# Mutating a nanobody against a DUF1508 domain-containing protein

Target, a DUF1508 domain-containing protein from Alphaproteobacteria: MAAMTGVIRVCQEGRFRLYMADGRSELFILSRRAPLEPQDLEELARRKASVTVRCEDAPGRAARLAEDVTAAGTARR

Starting nanobody, numbered sequentially along the chain: QVQLVESGGGSVQAGGSLRLSCAASGSITSNMAFGWFRQAPGKEREGVAALLPRLGLPYYADSVKGRFTVSLDNAKNTVYLQMNSLKPEDTALYYCAAVRSRGWSLFLPEGYAYWGQGTQVTVSA

Computed backbone of the complex, before any changes:
Amino acid sequence: MAAMTGVIRVCQEGRFRLYMADGRSELFILSRRAPLEPQDLEELARRKASVTVRCEDAPGRAARLAEDVTAAGTARR
Amino acid sequence: QVQLVESGGGSVQAGGSLRLSCAASGSITSNMAFGWFRQAPGKEREGVAALLPRLGLPYYADSVKGRFTVSLDNAKNTVYLQMNSLKPEDTALYYCAAVRSRGWSLFLPEGYAYWGQGTQVTVSA
């Protein structure tokens, strides 16, 4: 499981692009297993919140599968 | 195995403020979602505010946006509802609710598994 931190600036129906501090961006699709809804992504984007995305590699795919999204700086439990 | 105890209700004149507290205990997890609901006599229970602590996201019903604020004190496992600019229409029994993981709607009572006993808020003109 990989983790990437950044800001969601563009999202649509569970698809989103995460913009990282180093200038890169990555495309994600929200997993059905993730404990959040597409409207939560929209709200995070509106607030320009920094988030951490946890994902699994998806060889041969244009987008990574996001298994979780959390507020950046939140301690893991 | 989650217990919720509300407090902070009372009587206040229109334009006043109250802060409700919801002390949560038992098997609390970081994935939990919290909601505040209210029910006036003769009306159905309606969602007022919700909080997704792990995402840092509050949500509000349109009727209370800009007046009410929901928050969590992690150290105390206590959810607050700050109610400002209160109106007589806000008079109701207020309930705290919780569920282990977010459902598709945060404002439907059916999405919550744990409930407090309620605290009365009365706003006089």

All structures and binding outcomes described here were predicted computationally, not measured.

## R102K + G103I

In the nanobody's CDR3, R102 lay against target E37 and formed a salt bridge with target D40, while G103 grazed E37. Mutating both sharply decreased predicted affinity, and the starting design remained the current lead. The model could not place the mutant reliably. The shorter lysine may have missed D40, or isoleucine may have crowded its surroundings.

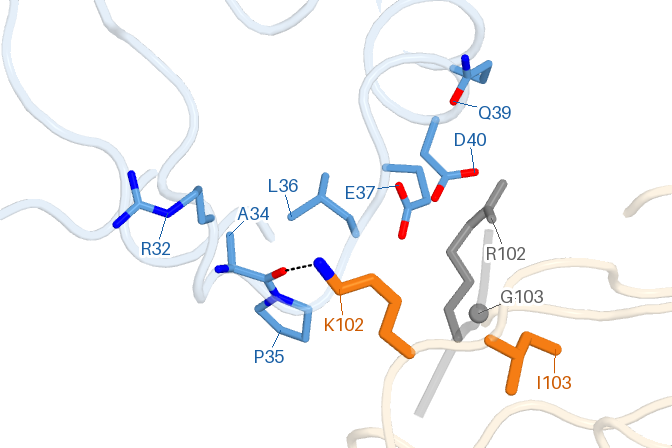
R102K + G103I near target E37 and D40, with old side chains gray, new ones orange and target residues blue. Only one of the repeated predictions is pictured each time, with dashes for its possible hydrogen bonds; a bond that most other predictions lack is treated as absent in the text.

## L57I + Y59L

CDR2 residue L57 rested on target helix residues D40, E43 and L44, and its neighbor Y59 hydrogen-bonded to D40 and contacted E43. The mutant was far less likely to bind, by the model, and was discarded. No dependable complex emerged. Leucine cannot supply tyrosine's hydrogen bond, and β-branched isoleucine may have fitted the helix poorly.

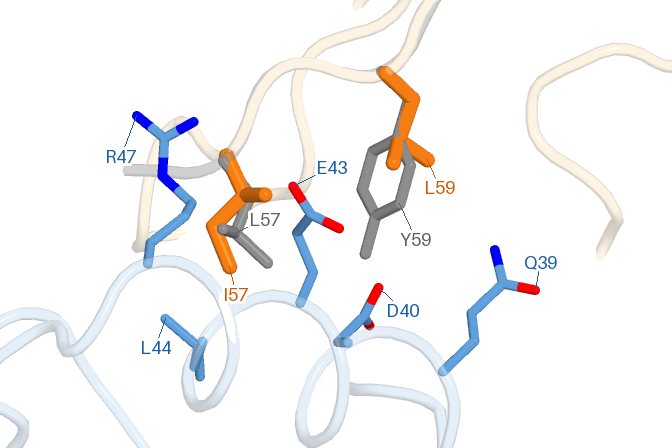
L57I + Y59L laid onto the earlier design's pose, near target D40, E43 and L44.

## P58A

P58, in CDR2, leaned against target R47. Its replacement with alanine was predicted to be neutral and was not kept. A58 only brushed R47, but nanobody L57 gained contact with that arginine, perhaps compensating.

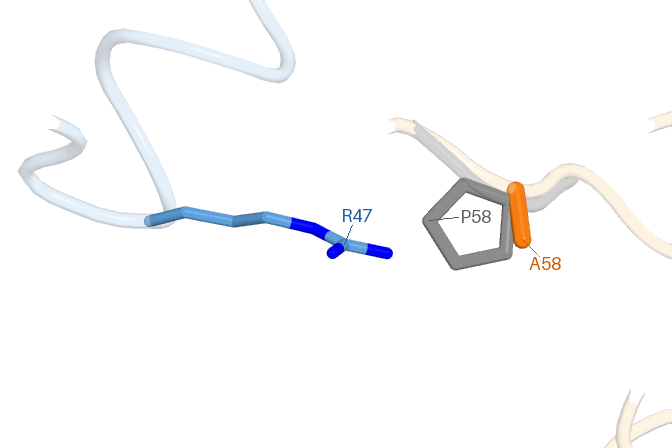
P58A beside target R47.

## R54H + G56H + Y59R

In CDR2, R54 formed a salt bridge with target D68 and a backbone-to-backbone hydrogen bond with target A71. G56 skimmed target R47 and A71, and Y59 hydrogen-bonded to target D40. The three mutations were computed to be highly unfavorable and were dropped. The binding mode became uncertain. Shorter, mostly uncharged histidine would replace arginine poorly at D68, although any of the mutations could have contributed.

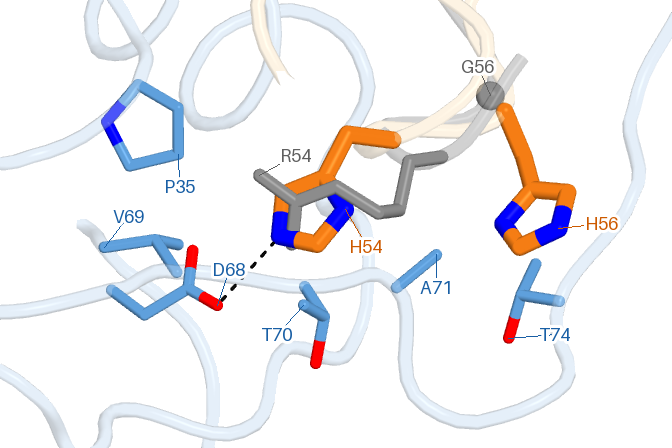
R54H + G56H near target D68, V69, T70 and A71.

## G56Y + L57F + P58Y

These mutations put aromatic rings at consecutive CDR2 positions, where G56, L57 and P58 had faced the target helix from D40 to R47. The result was a much poorer predicted binder, so the current lead stood. No convincing complex was found, possibly because the loop could not accommodate so much bulk against the helix.

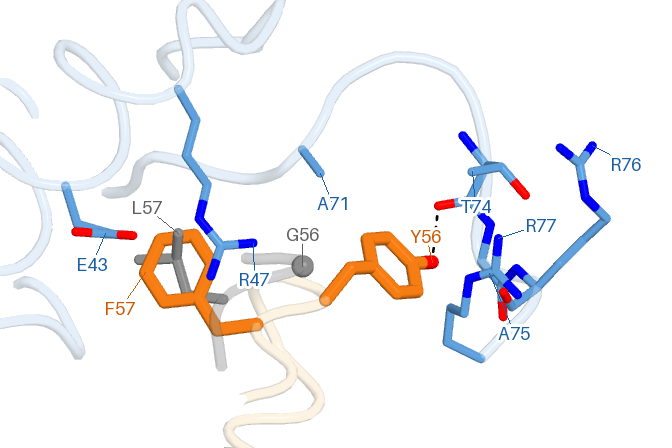
G56Y + L57F near target E43, R47 and A71.

## G103I + W104S

CDR3 residues G103 and W104 each had only marginal contact with target E37. With isoleucine and serine in their places, predicted affinity increased, and this mutant became the current lead.

I103 made no persistent target contact, and S104 still only grazed E37. Nanobody R102 lost its packing against target D40 but kept the salt bridge. These contacts do not explain the gain. Since G103I also appeared in the first mutant, its effect probably depends on the neighboring residues.

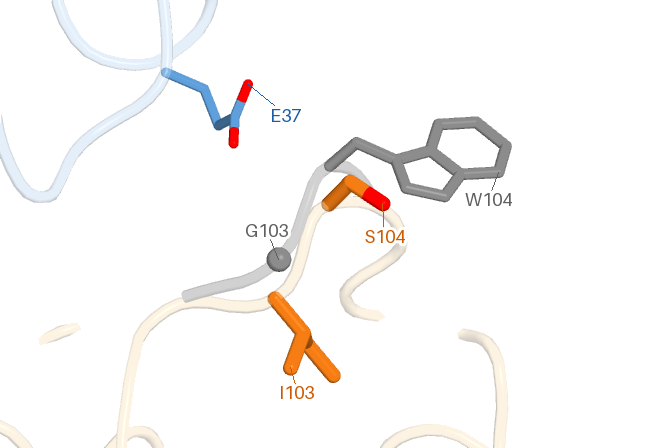
G103I + W104S near target E37.

## P58A

In the new current lead, nanobody P58 still rested on target R47. Alanine again left predicted affinity about the same and was not adopted. A58 kept a faint contact with R47, while nanobody L57 gained packing there and L55 lost its packing against target V69. The proline ring seemed dispensable.

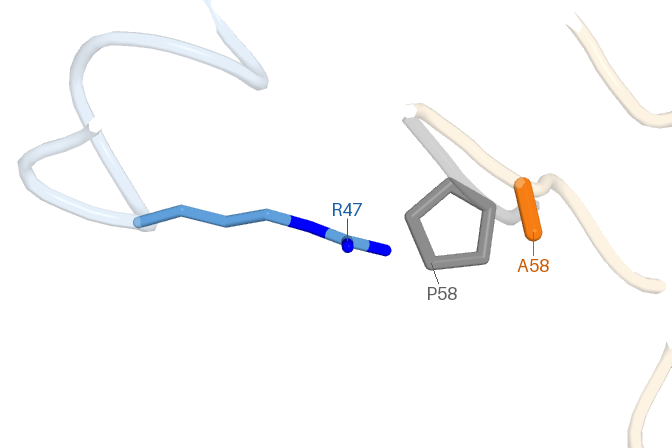
P58A next to target R47.

## N31V

N31, in CDR1, had no lasting contact with the target. Valine here was predicted to be beneficial, and the mutant became the current lead.

V31 also stayed clear of the target. However, nanobody M32 and R102 now lay against target P35, and nanobody L55 reached target T70. This lone mutation probably acted indirectly, with the branched, hydrophobic side chain settling the loops into a closer fit.

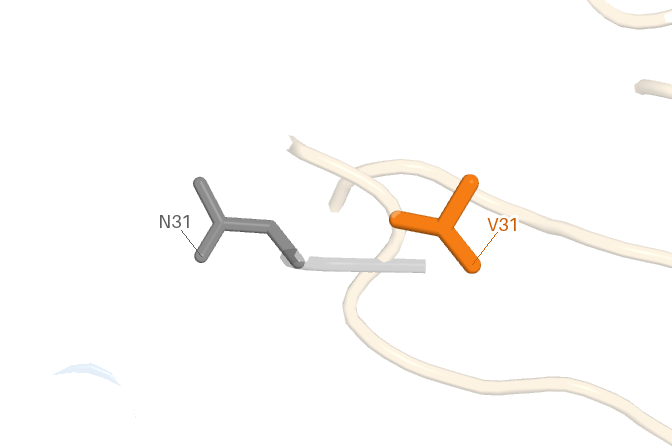
N31V, with no target residue close enough to be drawn.

## L52K + R102K + E110K

CDR2 residue L52 lightly touched target D40. In CDR3, R102 ran along target P35, L36 and E37 and formed a salt bridge with D40, while E110 had no stable target contact. Changing all three to lysine was computed to be neutral, leaving the current lead in place.

K52 now packed against D40 and formed a salt bridge with it. K102 paired with E37 instead and hydrogen-bonded to the backbone of target A34. K110 remained uninvolved, and nanobody L55 lost its packing with target T70. Gains and losses may have cancelled.

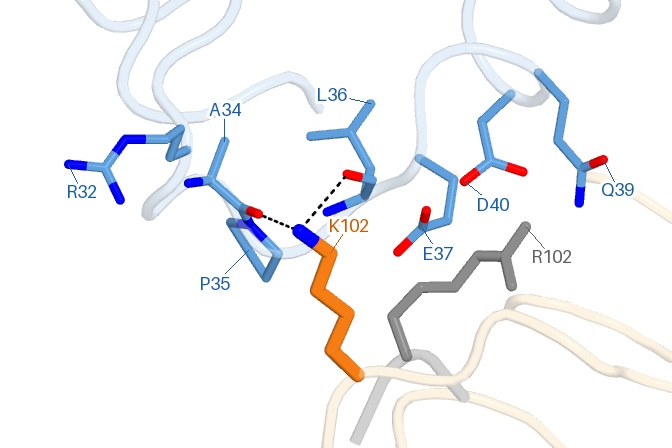
R102K near target A34, E37 and D40.

## M32L + L52K + R102K

Here the lysine mutations at nanobody L52 and R102, both originally touching target D40, were combined with a change at M32, the CDR1 residue against target P35. This mutant was more likely to bind, by the model, and became the current lead.

L32 preserved the P35 contact, and K52 took over the salt bridge with D40. K102 hydrogen-bonded to the target A34 backbone and lay along P35, L36 and E37, though nanobody L55 again lost its packing with target T70. The lysines plausibly divided the work, one meeting the acidic helix and the other the adjoining loop. The advantage over the previous mutant could reflect either adding L32 or retaining E110.

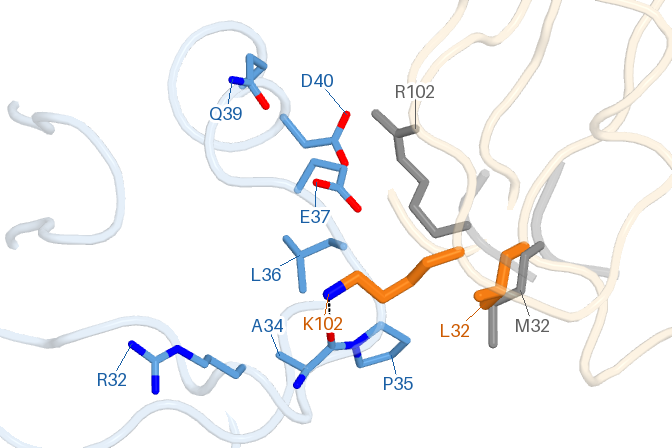
M32L + R102K near target A34, P35, L36 and E37.

## R100N + A113D

Neither R100 nor A113, both in CDR3, consistently touched the target. Nevertheless, the pair of mutations was predicted to be strongly deleterious and was rejected. The new residues made no steady contact either, but nanobody K102 lost its hydrogen bond to target A34 and its packing against P35. The added aspartate, or the combined shift toward negative charge, may have disturbed CDR3 near this acidic site.

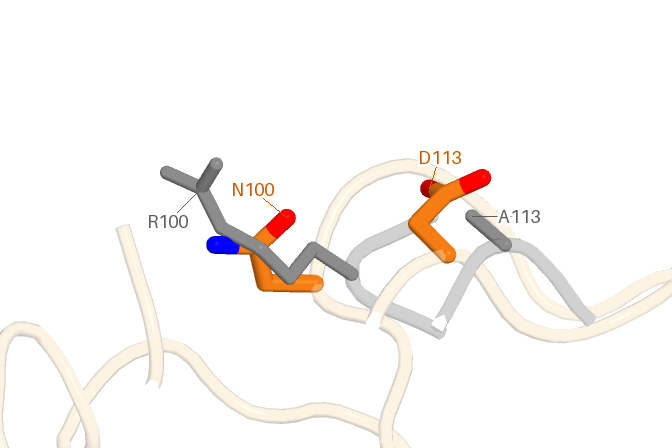
R100N + A113D, with no target residue near enough to be shown.

## R54K + L55V

Nanobody R54 engaged target D68, T70 and the A71 backbone, while L55 nestled among target L36, D40 and V69. Predicted affinity fell steeply with these conservative mutations, and the current lead was retained.

K54 kept the backbone hydrogen bond but lost the D68 salt bridge and T70 packing. V55 only skimmed target L36, L44, V69, T70 and A71. Both replacements are shorter, which suggests that reach mattered as well as charge and hydrophobicity.

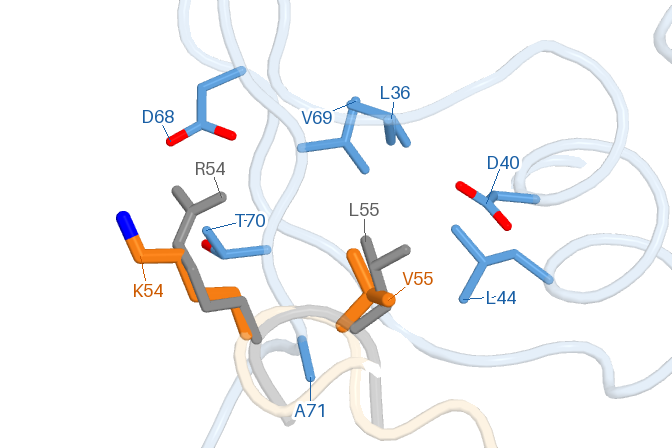
R54K + L55V near target L36, D68, V69 and A71.

## T29S + G111N

T29 in CDR1 and G111 in CDR3 had no regular target contacts. The mutant was neither a better nor a poorer predicted binder and was set aside. Both new residues stayed off the interface. Nanobody R54 lost its packing against target T70, apparently at little cost.

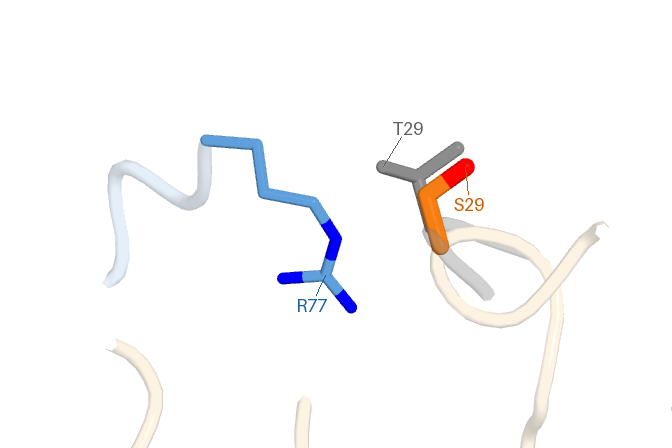
T29S near target R77.

## L32F + R54L + L55P

Nanobody L32 contacted target P35, R54 paired with target D68, and L55 sat against target L36, D40 and V69. Replacing all three was computed to be very unfavorable, so the current lead stayed. The model gave no trustworthy pose. Leucine cannot form the D68 salt bridge, and proline may have distorted CDR2, while the effect of phenylalanine could not be separated.

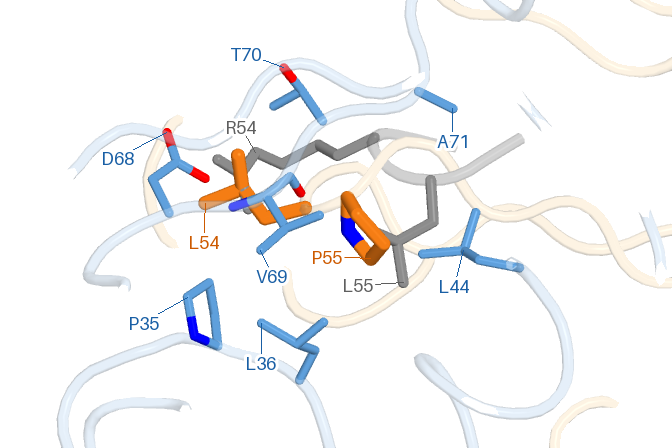
R54L + L55P near target L36, D68, V69 and A71.

## F34Y

Nanobody F34, in CDR1, made no sustained target contact. Adding a hydroxyl group produced no appreciable change in predicted affinity, and the mutation was not kept. Y34 likewise stayed off the target, probably leaving the hydroxyl no partner there.

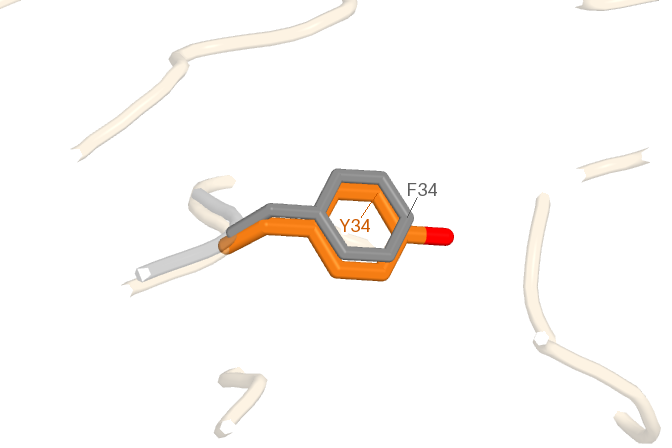
F34Y, with no target residue within drawing range.

## P58A

Nanobody P58 still contacted target R47 in the current lead. Alanine was once more predicted to be neutral, and proline was retained. The R47 contact faded without any compensating gain, suggesting that it contributed little.

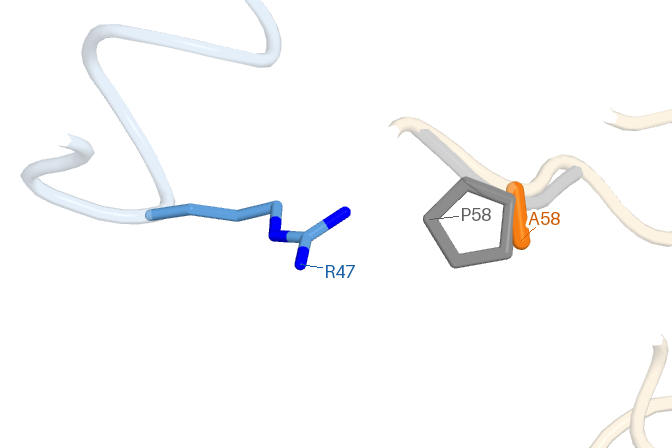
P58A alongside target R47.

## G56E + R100N + K102P

Nanobody G56 brushed target A71, R100 had no stable target contact, and K102 engaged the target loop from A34 to E37. The mutant was about as likely to bind as the current lead, by the model, and did not replace it.

E56 settled against A71, N100 remained uninvolved, and P102 kept only a slight contact with P35. The gain at A71 may have offset the lost lysine contacts. Tolerance of R100N here also pointed toward A113D as the earlier liability, without proving it.

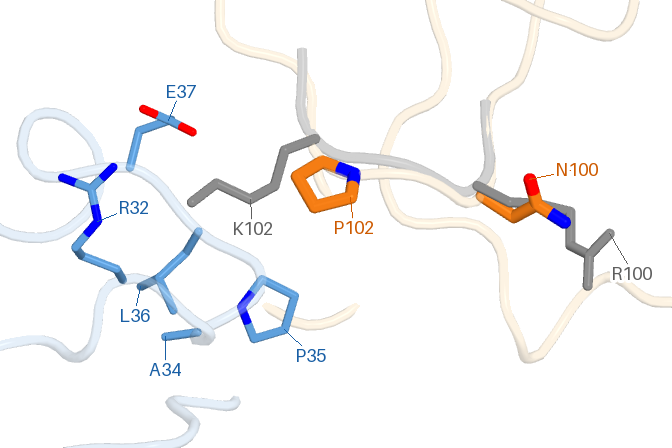
R100N + K102P near target A34, P35, L36 and E37.

## What the predictions favor

The best design carried N31V + M32L + L52K + R102K + G103I + W104S. It was a far better predicted binder than the starting nanobody, with a confidently modelled interface.

Final sequence: QVQLVESGGGSVQAGGSLRLSCAASGSITSVLAFGWFRQAPGKEREGVAALKPRLGLPYYADSVKGRFTVSLDNAKNTVYLQMNSLKPEDTALYYCAAVRSKISSLFLPEGYAYWGQGTQVTVSA

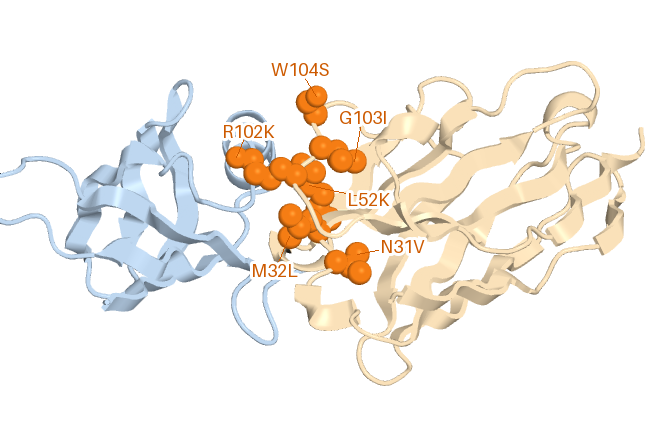
The final complex, with the target pale blue, the nanobody pale orange and side chains that differ from the start as orange spheres.

The predictions favor an interface centered on CDR2. Nanobody position 54 suits arginine, which reaches target D68 while its backbone bonds to A71. Leucines at nanobody positions 55 and 57 supply hydrophobic packing against target L36 and V69 and the D40–L44 helix segment. Target D40 wants a positive partner and a hydrogen-bond donor, provided by nanobody K52 and Y59. These preferences come from combined mutations, so individual contributions remain uncertain.

The target's A34–E37 loop accommodates hydrophobic nanobody L32 and the long, basic K102, although the lysine was replaceable in one combination. Behind the interface, the model favors nanobody V31 and the I103/S104 pair, while position 58 accepts proline or alanine.

The predictions argue against shortening nanobody residues 54 and 55 together, replacing L57 and Y59 together, crowding positions 56–58 with aromatic rings, or combining R100N with A113D.